Designing a nanobody against a Snodgrassella Knr4/Smi1-like domain-containing protein

Target sequence: MKHISKNDVINLIEQNQNLVDFGTAEDAVSTLHIKKAEDFLGLPFTDSYKWFLNHYTGGSICGDEIFSLYEGFDYYDSYNFNTDIAYSGDIVYHHIIKLKNKLRTDKQLFMFHSDIDGEFFFDYTKYENNECPIYIYWSEDESMFYAQNFLEFLYKRIKECQ

Starting nanobody, numbered sequentially along the chain: EVQLVESGGGLVQAGGSLRLSCAASGFTIRGYTATWYRQAPGKEREWVAAIGSAGIIDYADSVKGRFTISRDNSKNTVYLQMNSLKPEDTAVYYCNVVRFRGGKPTEEYWGQGTQVTVSS

Computed backbone of the complex, before any changes:
């Protein structure tokens, strides 16, 4: 794929509504919530990921959840107390758990999991122009390039589960 | 049509083991966060162990090291392996699953519970 536009993704979603279970812009978390998450992570969300949060909020592709921002999750309270696993689909929660267990680095922001294919993450060591490439750990120790940004990730993932 | 059914409870001596199962029918458990709770007579329901849709696991301090939660999506089932059981573990154990869409819970199911009794 040379370039995936927002319209390319919108059209693909519309044509494959049986494969996705996304929210809508009416359900989107507030700009304040996004900023709080970024401040806590010490990482700016990419433009393509924020576009998705604002238009679709979150949800799943073929039963696999894209990590998003859950209402009611208090990052500071959960960080200092027993974590409520009900927030395990929250991207900040996932990041905290990965760091707490020393499984990955603070420059790898995990955002999608597939039982078959593995764990997908934004590689912030390669953050540039408000975007990050996405890599996949398909085994415990090996990762590989998957997509140039979140728009390409969405497009490819939906195409692959057709 | 939709059901979530626990099994594997029973009477066991202290120090023994039991394996609880939580089987889903009428829906696919893949994509749900699964949680085991327990409730002893006269007590509030207590969170025990949970496994997220992406495989993140957490345990209550009281069972850490003794209990293991797992899931097998191909069998549409979640498990709780309980080792080194104590009389304090006596309770009805409940399975709960929650699915999220856009960061909001959209579906939640509870099982009817299975009794675990640990004799001294």
């Amino acid at each position: 794929m040379k370039h995936i536009s927002k319209n390319d993704v919108i059209n693909l979603i519309e044509q494959n509504q049986n494969l996705v279970d996304f929210g809508t812009a009416e359900d989107a978390v507030s700009t304040l919530h996004i900023k709080k998450a970024e401040d806590f992570l010490g990482l700016p969300f990419t433009d393509s990921y924020k576009w998705f949060l604002n238009h679709y909020t979150g949800g799943s592709i073929c039963g696999d959840e894209i990590f998003s921002l859950y209402e009611g999750f208090d990052y500071y309270d959960s960080y200092n107390f027993n974590t409520d696993i009900a927030y395990s689909g929250d991207i900040v929660y996932h990041h905290i758990i990965k760091l707490k267990n020393k499984l990955r680095t603070d420059k790898q922001l995990f955002m999608f999991h597939s039982d078959i294919d593995g764990e997908f993450f934004f590689d912030y060591t390669k953050y540039e122009n408000n975007e990050c490439p996405i890599y996949i750990y398909w085994s415990e120790d090996e990762s590989m390039f998957y997509a140039q940004n979140f728009l390409e990730f969405l497009y490819k993932r939906i195409k692959e589960c057709q | 049509e939709v059901q979530l059914v626990e099994s594997g409870g029973g009477l066991v001596q202290a120090g023994g083991s039991l394996r609880l199962s939580c089987a889903a029918s009428g829906f696919t458990i893949r994509g749900y966060t699964a949680t085991w709770y327990r409730q002893a007579p006269g007590k509030e329901r207590e969170w025990v162990a949970a496994i997220g849709s992406a495989g993140i696991i957490d345990y209550a301090d009281s069972v850490k090291g003794r209990f293991t939660i797992s899931r097998d999506n191909s069998k549409n089932t979640v498990y709780l392996q309980m080792n080194s059981l104590k009389p304090e573990d006596t309770a009805v154990y409940y399975c709960n699953v929650v699915r999220f869409r856009g960061g909001k819970p959209t579906e939640e199911y509870w099982g009817q519970g299975t009794q675990v009794t640990v004799s001294s």

Every structure and outcome here is a computed prediction, and none has been measured.

1. The binder's D58, in CDR2, has no assignable contacts, because the starting design cannot be placed reliably on the target. How does D58L stack up against this baseline on predicted binding? Far ahead, and it becomes the new baseline. The binder now docks with L58 against target N82, T83, D84 and I85. Leucine probably helps by covering the nonpolar I85 while removing a negative charge near D84.

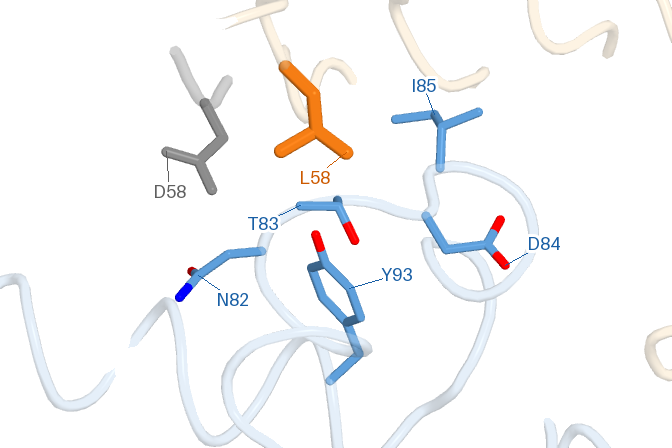
D58L, with the old side chain in gray, the new one in orange, and target N82, T83, D84, I85 and Y93 in blue. In every panel, a dashed line is a polar contact in that particular model; some don't hold up in repeat predictions, and the text doesn't count them.

2. Binder L58 rests on target N82 through I85, while T106 in CDR3 has no consistent partner. Is L58S+T106R predicted to help or harm binding? It harms it greatly. No dependable binding arrangement remains. Losing leucine's nonpolar surface is a likely cause, though T106R may contribute.

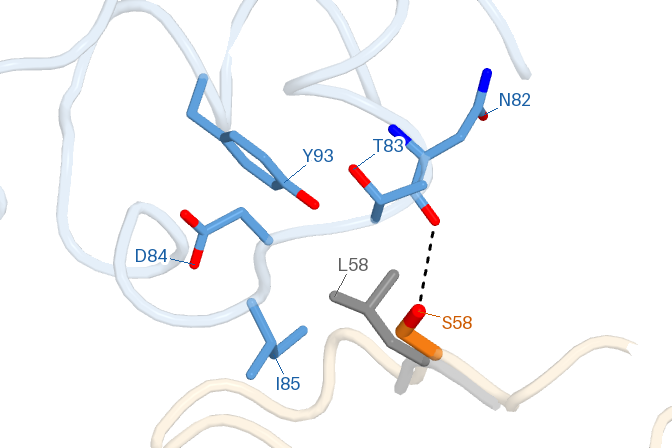
L58S beside target N82, T83, D84 and I85.

3. Binder T33 in CDR1 touches target I85, and I56 in CDR2 touches S88, Y93 and H94. Suppose T33Y+I56V were present: would predicted binding be poorer? No, far better, and both replacements join the baseline. Y33 lies against target E65, I85 and A86, hydrogen bonding to E65 and the G89 backbone. V56 contacts target I85, S88, Y93 and I97, and binder R99 gains a hydrogen bond to target S60. Tyrosine's reach and hydroxyl plausibly matter, but the two effects cannot be separated.

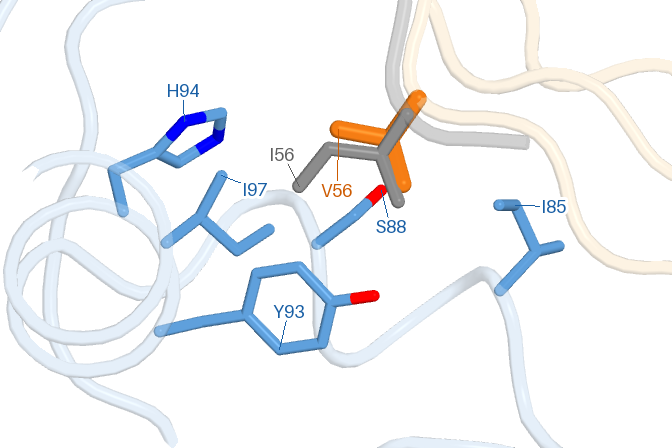
I56V among target I85, S88, Y93, H94 and I97.

4. Binder R101 in CDR3 lies against target D21 and F22, forming a salt bridge with D21. Is R101K expected to give a better, worse or equivalent binder? An equivalent one, so R101 stays. Lysine keeps those contacts and hydrogen bonds to the F22 backbone, while binder K104 reaches target D27. Either positive side chain seems to satisfy D21.

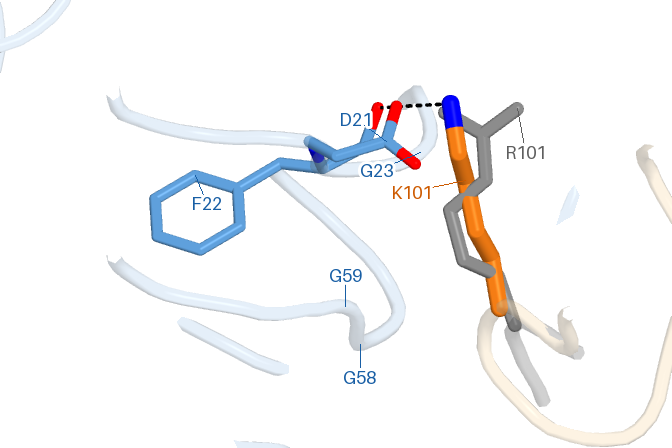
R101K near target D21, F22 and G23.

5. Binder G52 in CDR2 grazes target I85 and S88, and L58 covers N82 through I85. Is G52F+L58F predicted to bind more poorly than the baseline? Yes, much more poorly. The binder loses its defined placement. Two added rings may crowd the surface around target I85, although either alone could be responsible.

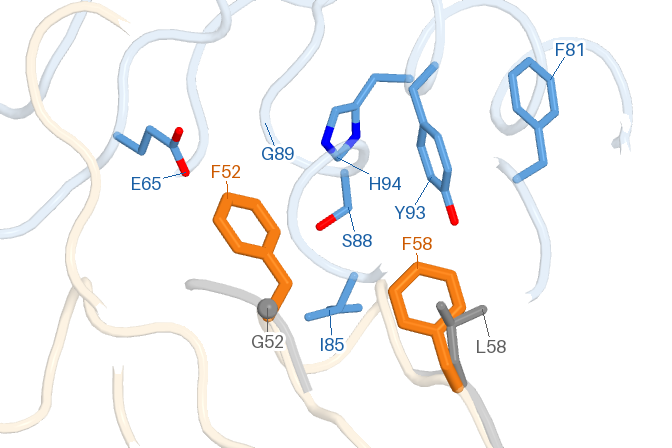
G52F+L58F laid onto the earlier design's pose, near target E65, F81, I85, S88 and Y93.

6. Binder G102 in CDR3 only brushes target T57, S68, L69 and Y70. If G102L were made, would the modelled binding be stronger or weaker? Much weaker. Leucine contacts target G23, D27, T57 and G58, and binder V56 gains target H94. However, binder R30 loses its packing against target G63, as does Y33 against E65 and A86. Accommodating the bulk apparently shifts the binder at CDR1's expense.

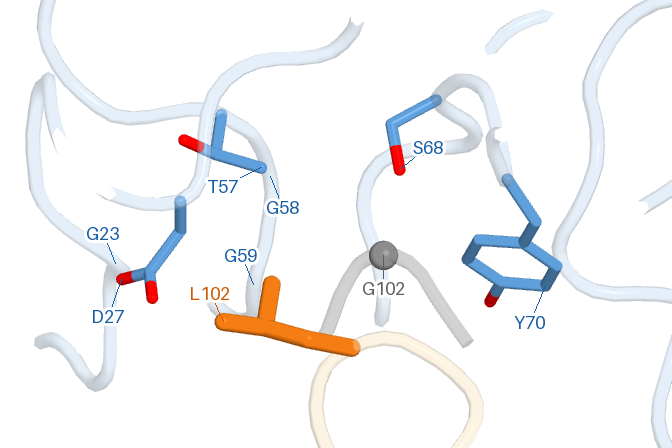
G102L near target G23, D27, T57 and G58.

7. Binder R30 in CDR1 touches target G63 and forms salt bridges with D64 and D115, while Y33 engages E65, I85, A86 and G89. How does R30S+Y33W compare with the baseline on predicted binding? It falls far behind. No reliable complex emerges. Serine cannot form the salt bridges, and tryptophan is larger than tyrosine and lacks its hydroxyl, so either could be at fault.

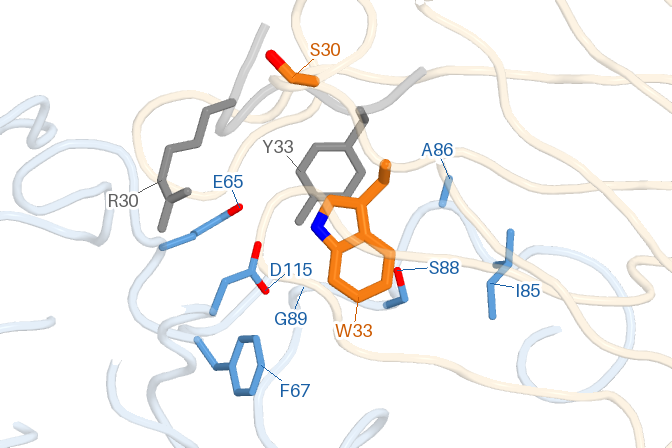
R30S+Y33W with target E65, I85, A86, G89 and D115.

8. Binder S53 in CDR2 hydrogen bonds to target E65, and L58 sits on N82 through I85. Does S53P+L58F help or harm computed binding? It harms it severely. The binder's position becomes uncertain. Proline removes a hydroxyl and constrains the backbone, while phenylalanine may fit leucine's site poorly.

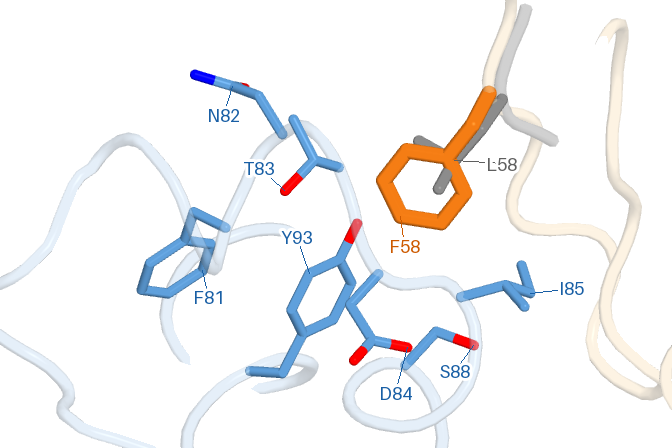
L58F beside target F81, N82, D84 and I85.

9. Binder G31 in CDR1 skims target G63, as G52 does I85 and S88. With G31S+G52R present, would we expect a poorer binder? Yes, a far poorer one. It finds no settled orientation. Arginine may be too large for the space at position 52, but this pair does not isolate it.

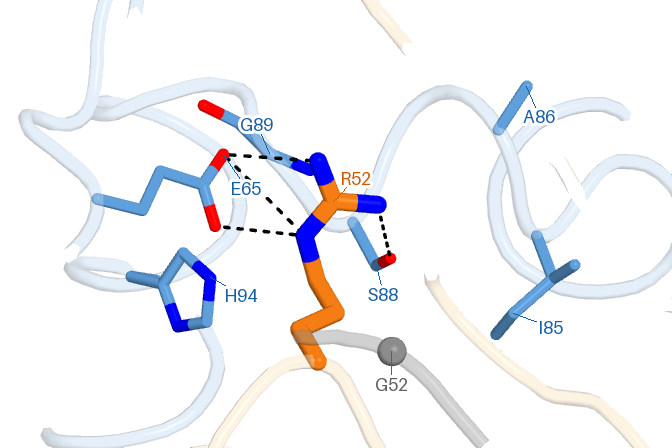
G52R near target E65, I85, S88 and H94.

10. Binder G31 makes only glancing contact with target G63, and G103 in CDR3 with Y70. Is G31S+G103D better, worse or equivalent in predicted binding? Far worse. There is no trustworthy complex to inspect. Aspartate may be repelled by target D27 and E71, though a cost from G31S cannot be excluded.

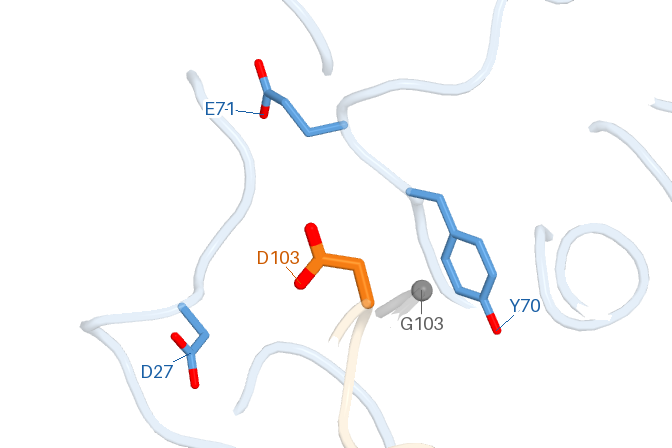
G103D laid onto the earlier design's pose, near target D27, Y70 and E71.

11. Binder S53 hydrogen bonds to target E65, and G102 lightly touches T57 and S68 through Y70. Is S53R+G102V modelled as a poorer binder than the baseline? Yes, by a wide margin. R53 forms a salt bridge with target E65 and uses its backbone to hydrogen bond to S88, while V102 meets T57 and G58. Yet binder R30 loses its packing against target G63, R101 its packing against D21, and R99 its hydrogen bond to S60. Added bulk at either site may cost more than the new salt bridge returns.

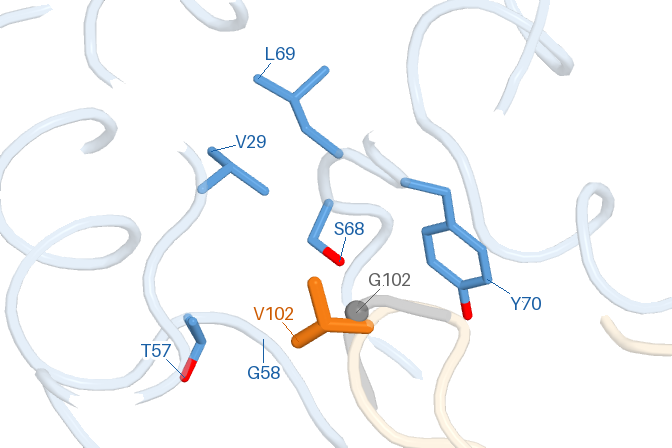
G102V near target T57, G58, S68 and Y70.

12. Binder G102 has only faint contact with target T57 and S68 through Y70. Would G102S make predicted binding stronger or weaker? Neither; it is comparable, and the baseline keeps glycine. Serine hydrogen bonds to target S68, while binder R101 shifts its packing from target D21 to G23. The site seems to have room for a small polar side chain, with no clear benefit.

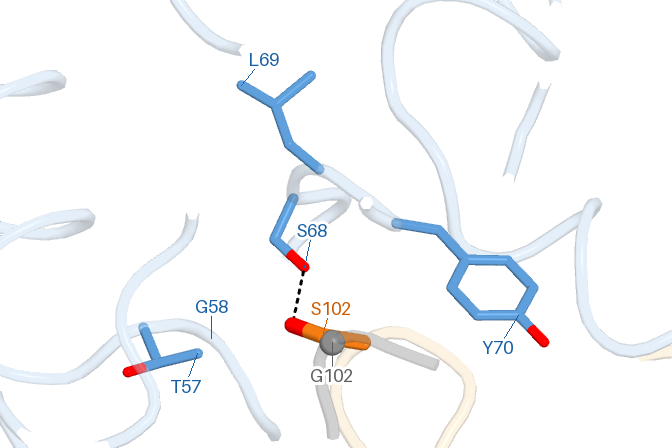
G102S near target T57, S68, L69 and Y70.

13. Binder R30 touches target G63 and pairs with D64 and D115, while L58 lies on N82 through I85. Where does R30E+L58W stand against the baseline on predicted binding? Far behind. The binder no longer docks convincingly. Glutamate probably repels the two aspartates, and tryptophan may overfill leucine's site.

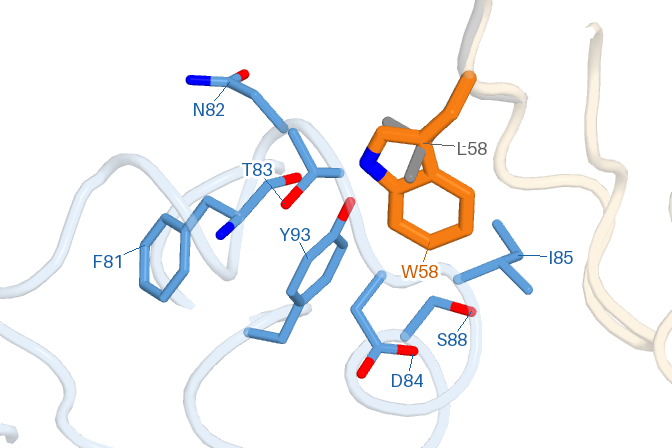
L58W laid onto the earlier design's pose, near target F81, N82, I85 and Y93.

14. Binder R30 contacts target G63, D64 and D115, and G103 just reaches Y70. Is R30K+G103S expected to help or harm binding? It helps, and both replacements enter the baseline. K30 retains the G63 contact and D64 salt bridge, gives up D115, and hydrogen bonds to the target's C62 backbone. S103 rests against Y70. Binder R101 and K104 gain target G23 and D27 respectively, while L58 loses T83 and R99 loses its hydrogen bond to S60. The gain may reflect lysine's fit, serine's closer contact, or both.

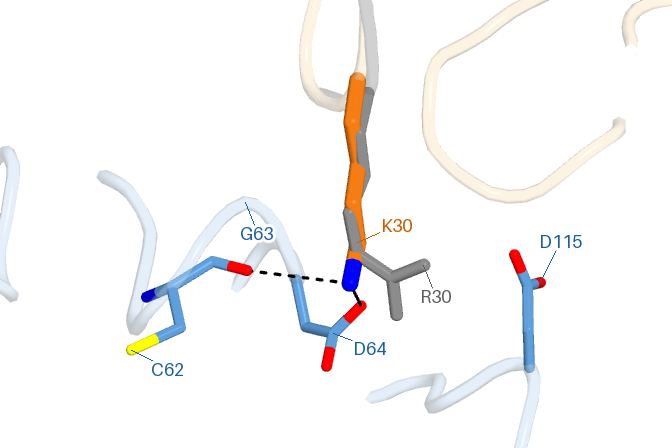
R30K beside target C62, G63, D64 and D115.

15. Binder G31 grazes target G63. Suppose G31T were present: would computed binding suffer? No, it is about as good as before, and G31 stays. Threonine packs against G63, binder W47 reaches target T83, and binder S53 gains packing and a backbone hydrogen bond with target S88. Binder K30 loses its bond to the target's C62 backbone, perhaps offsetting these gains.

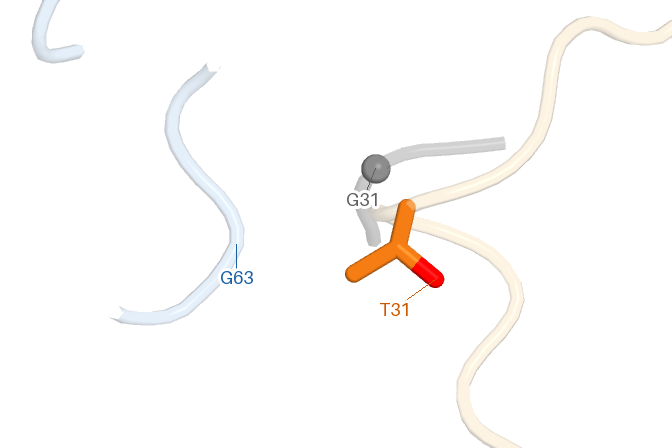
G31T next to target G63.

16. Binder K30 engages target C62, G63 and D64, and L58 touches N82, D84 and I85. Is K30S+L58I predicted to be a better, worse or equivalent binder? A worse one. Isoleucine keeps leucine's partners, but S30 retains only a slight touch on G63. The lost salt bridge and hydrogen bond are the likelier explanation, although isoleucine's different shape could also count.

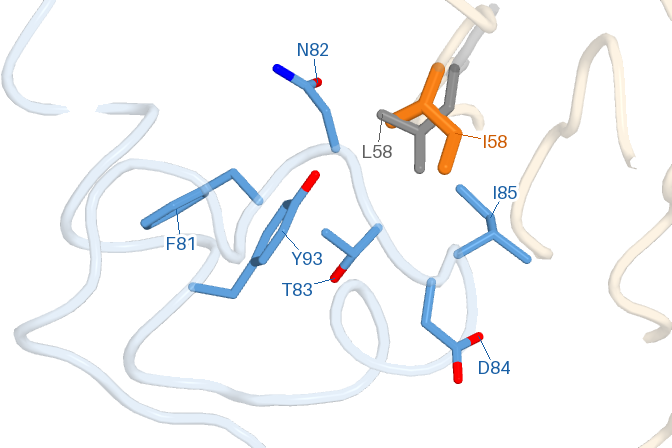
L58I beside target N82, D84 and I85.

17. Binder Y33 engages target E65, I85, A86 and G89, while L58 rests on N82, D84 and I85. If Y33A+L58F were made, would you expect stronger or weaker binding? Much weaker, in the prediction. A33 keeps only I85, and F58 now lies against target F81, I85, S88 and Y93. Binder V56 trades target I85 for I97, and binder F100 gains I85. Losing tyrosine's hydrogen bonds probably hurts, and the new ring may displace CDR2.

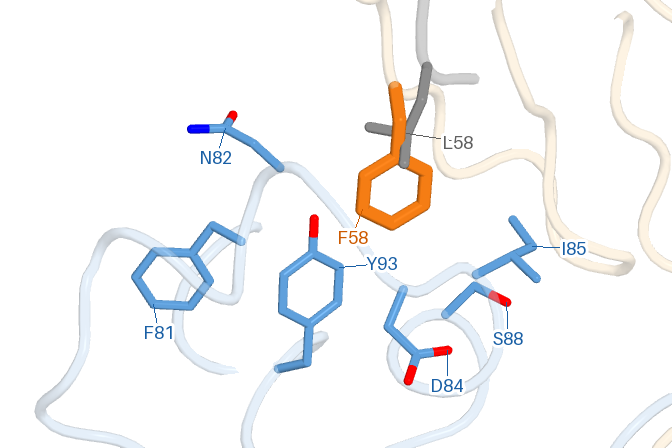
L58F among target F81, I85, S88 and Y93.

The best design comes from trial 14. It carries R30K+T33Y+I56V+D58L+G103S and is predicted to bind far better than the start.

Final sequence: EVQLVESGGGLVQAGGSLRLSCAASGFTIKGYYATWYRQAPGKEREWVAAIGSAGVILYADSVKGRFTISRDNSKNTVYLQMNSLKPEDTAVYYCNVVRFRGSKPTEEYWGQGTQVTVSS

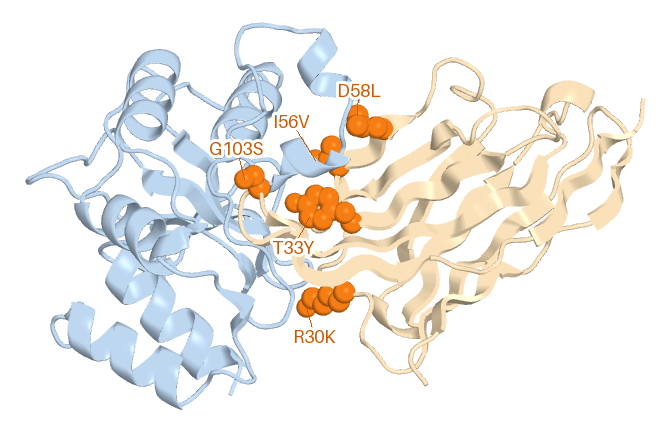
The final complex, with the target pale blue, the binder pale orange, and side chains that differ from the start as orange spheres.

The predictions favor a binder that covers target I85 with nonpolar side chains and meets the surrounding aspartates with positive ones. On the binder, that means leucine at 58, the only replacement to improve the design by itself, alongside A50, valine at 56 and tyrosine at 33. Y33 and S53 supply hydrogen bonds to target E65. Position 30 favors lysine or arginine facing target D64, while R99 and a positive residue at 101 serve target D21. Binder F100 and a small, neutral residue at 103 meet target Y70, and A54 touches target F67 and H113.

The predictions disfavor bulk at binder position 102, where glycine or serine fits, and aspartate at 58. Other warnings are less certain because they come only from paired replacements: serine or aromatic rings at 58, large residues at 52, proline or arginine at 53, alanine or tryptophan at 33, loss of positive charge at 30, and aspartate at 103. Near the binder's glycines, the predictions favor small side chains that leave the existing contacts in place.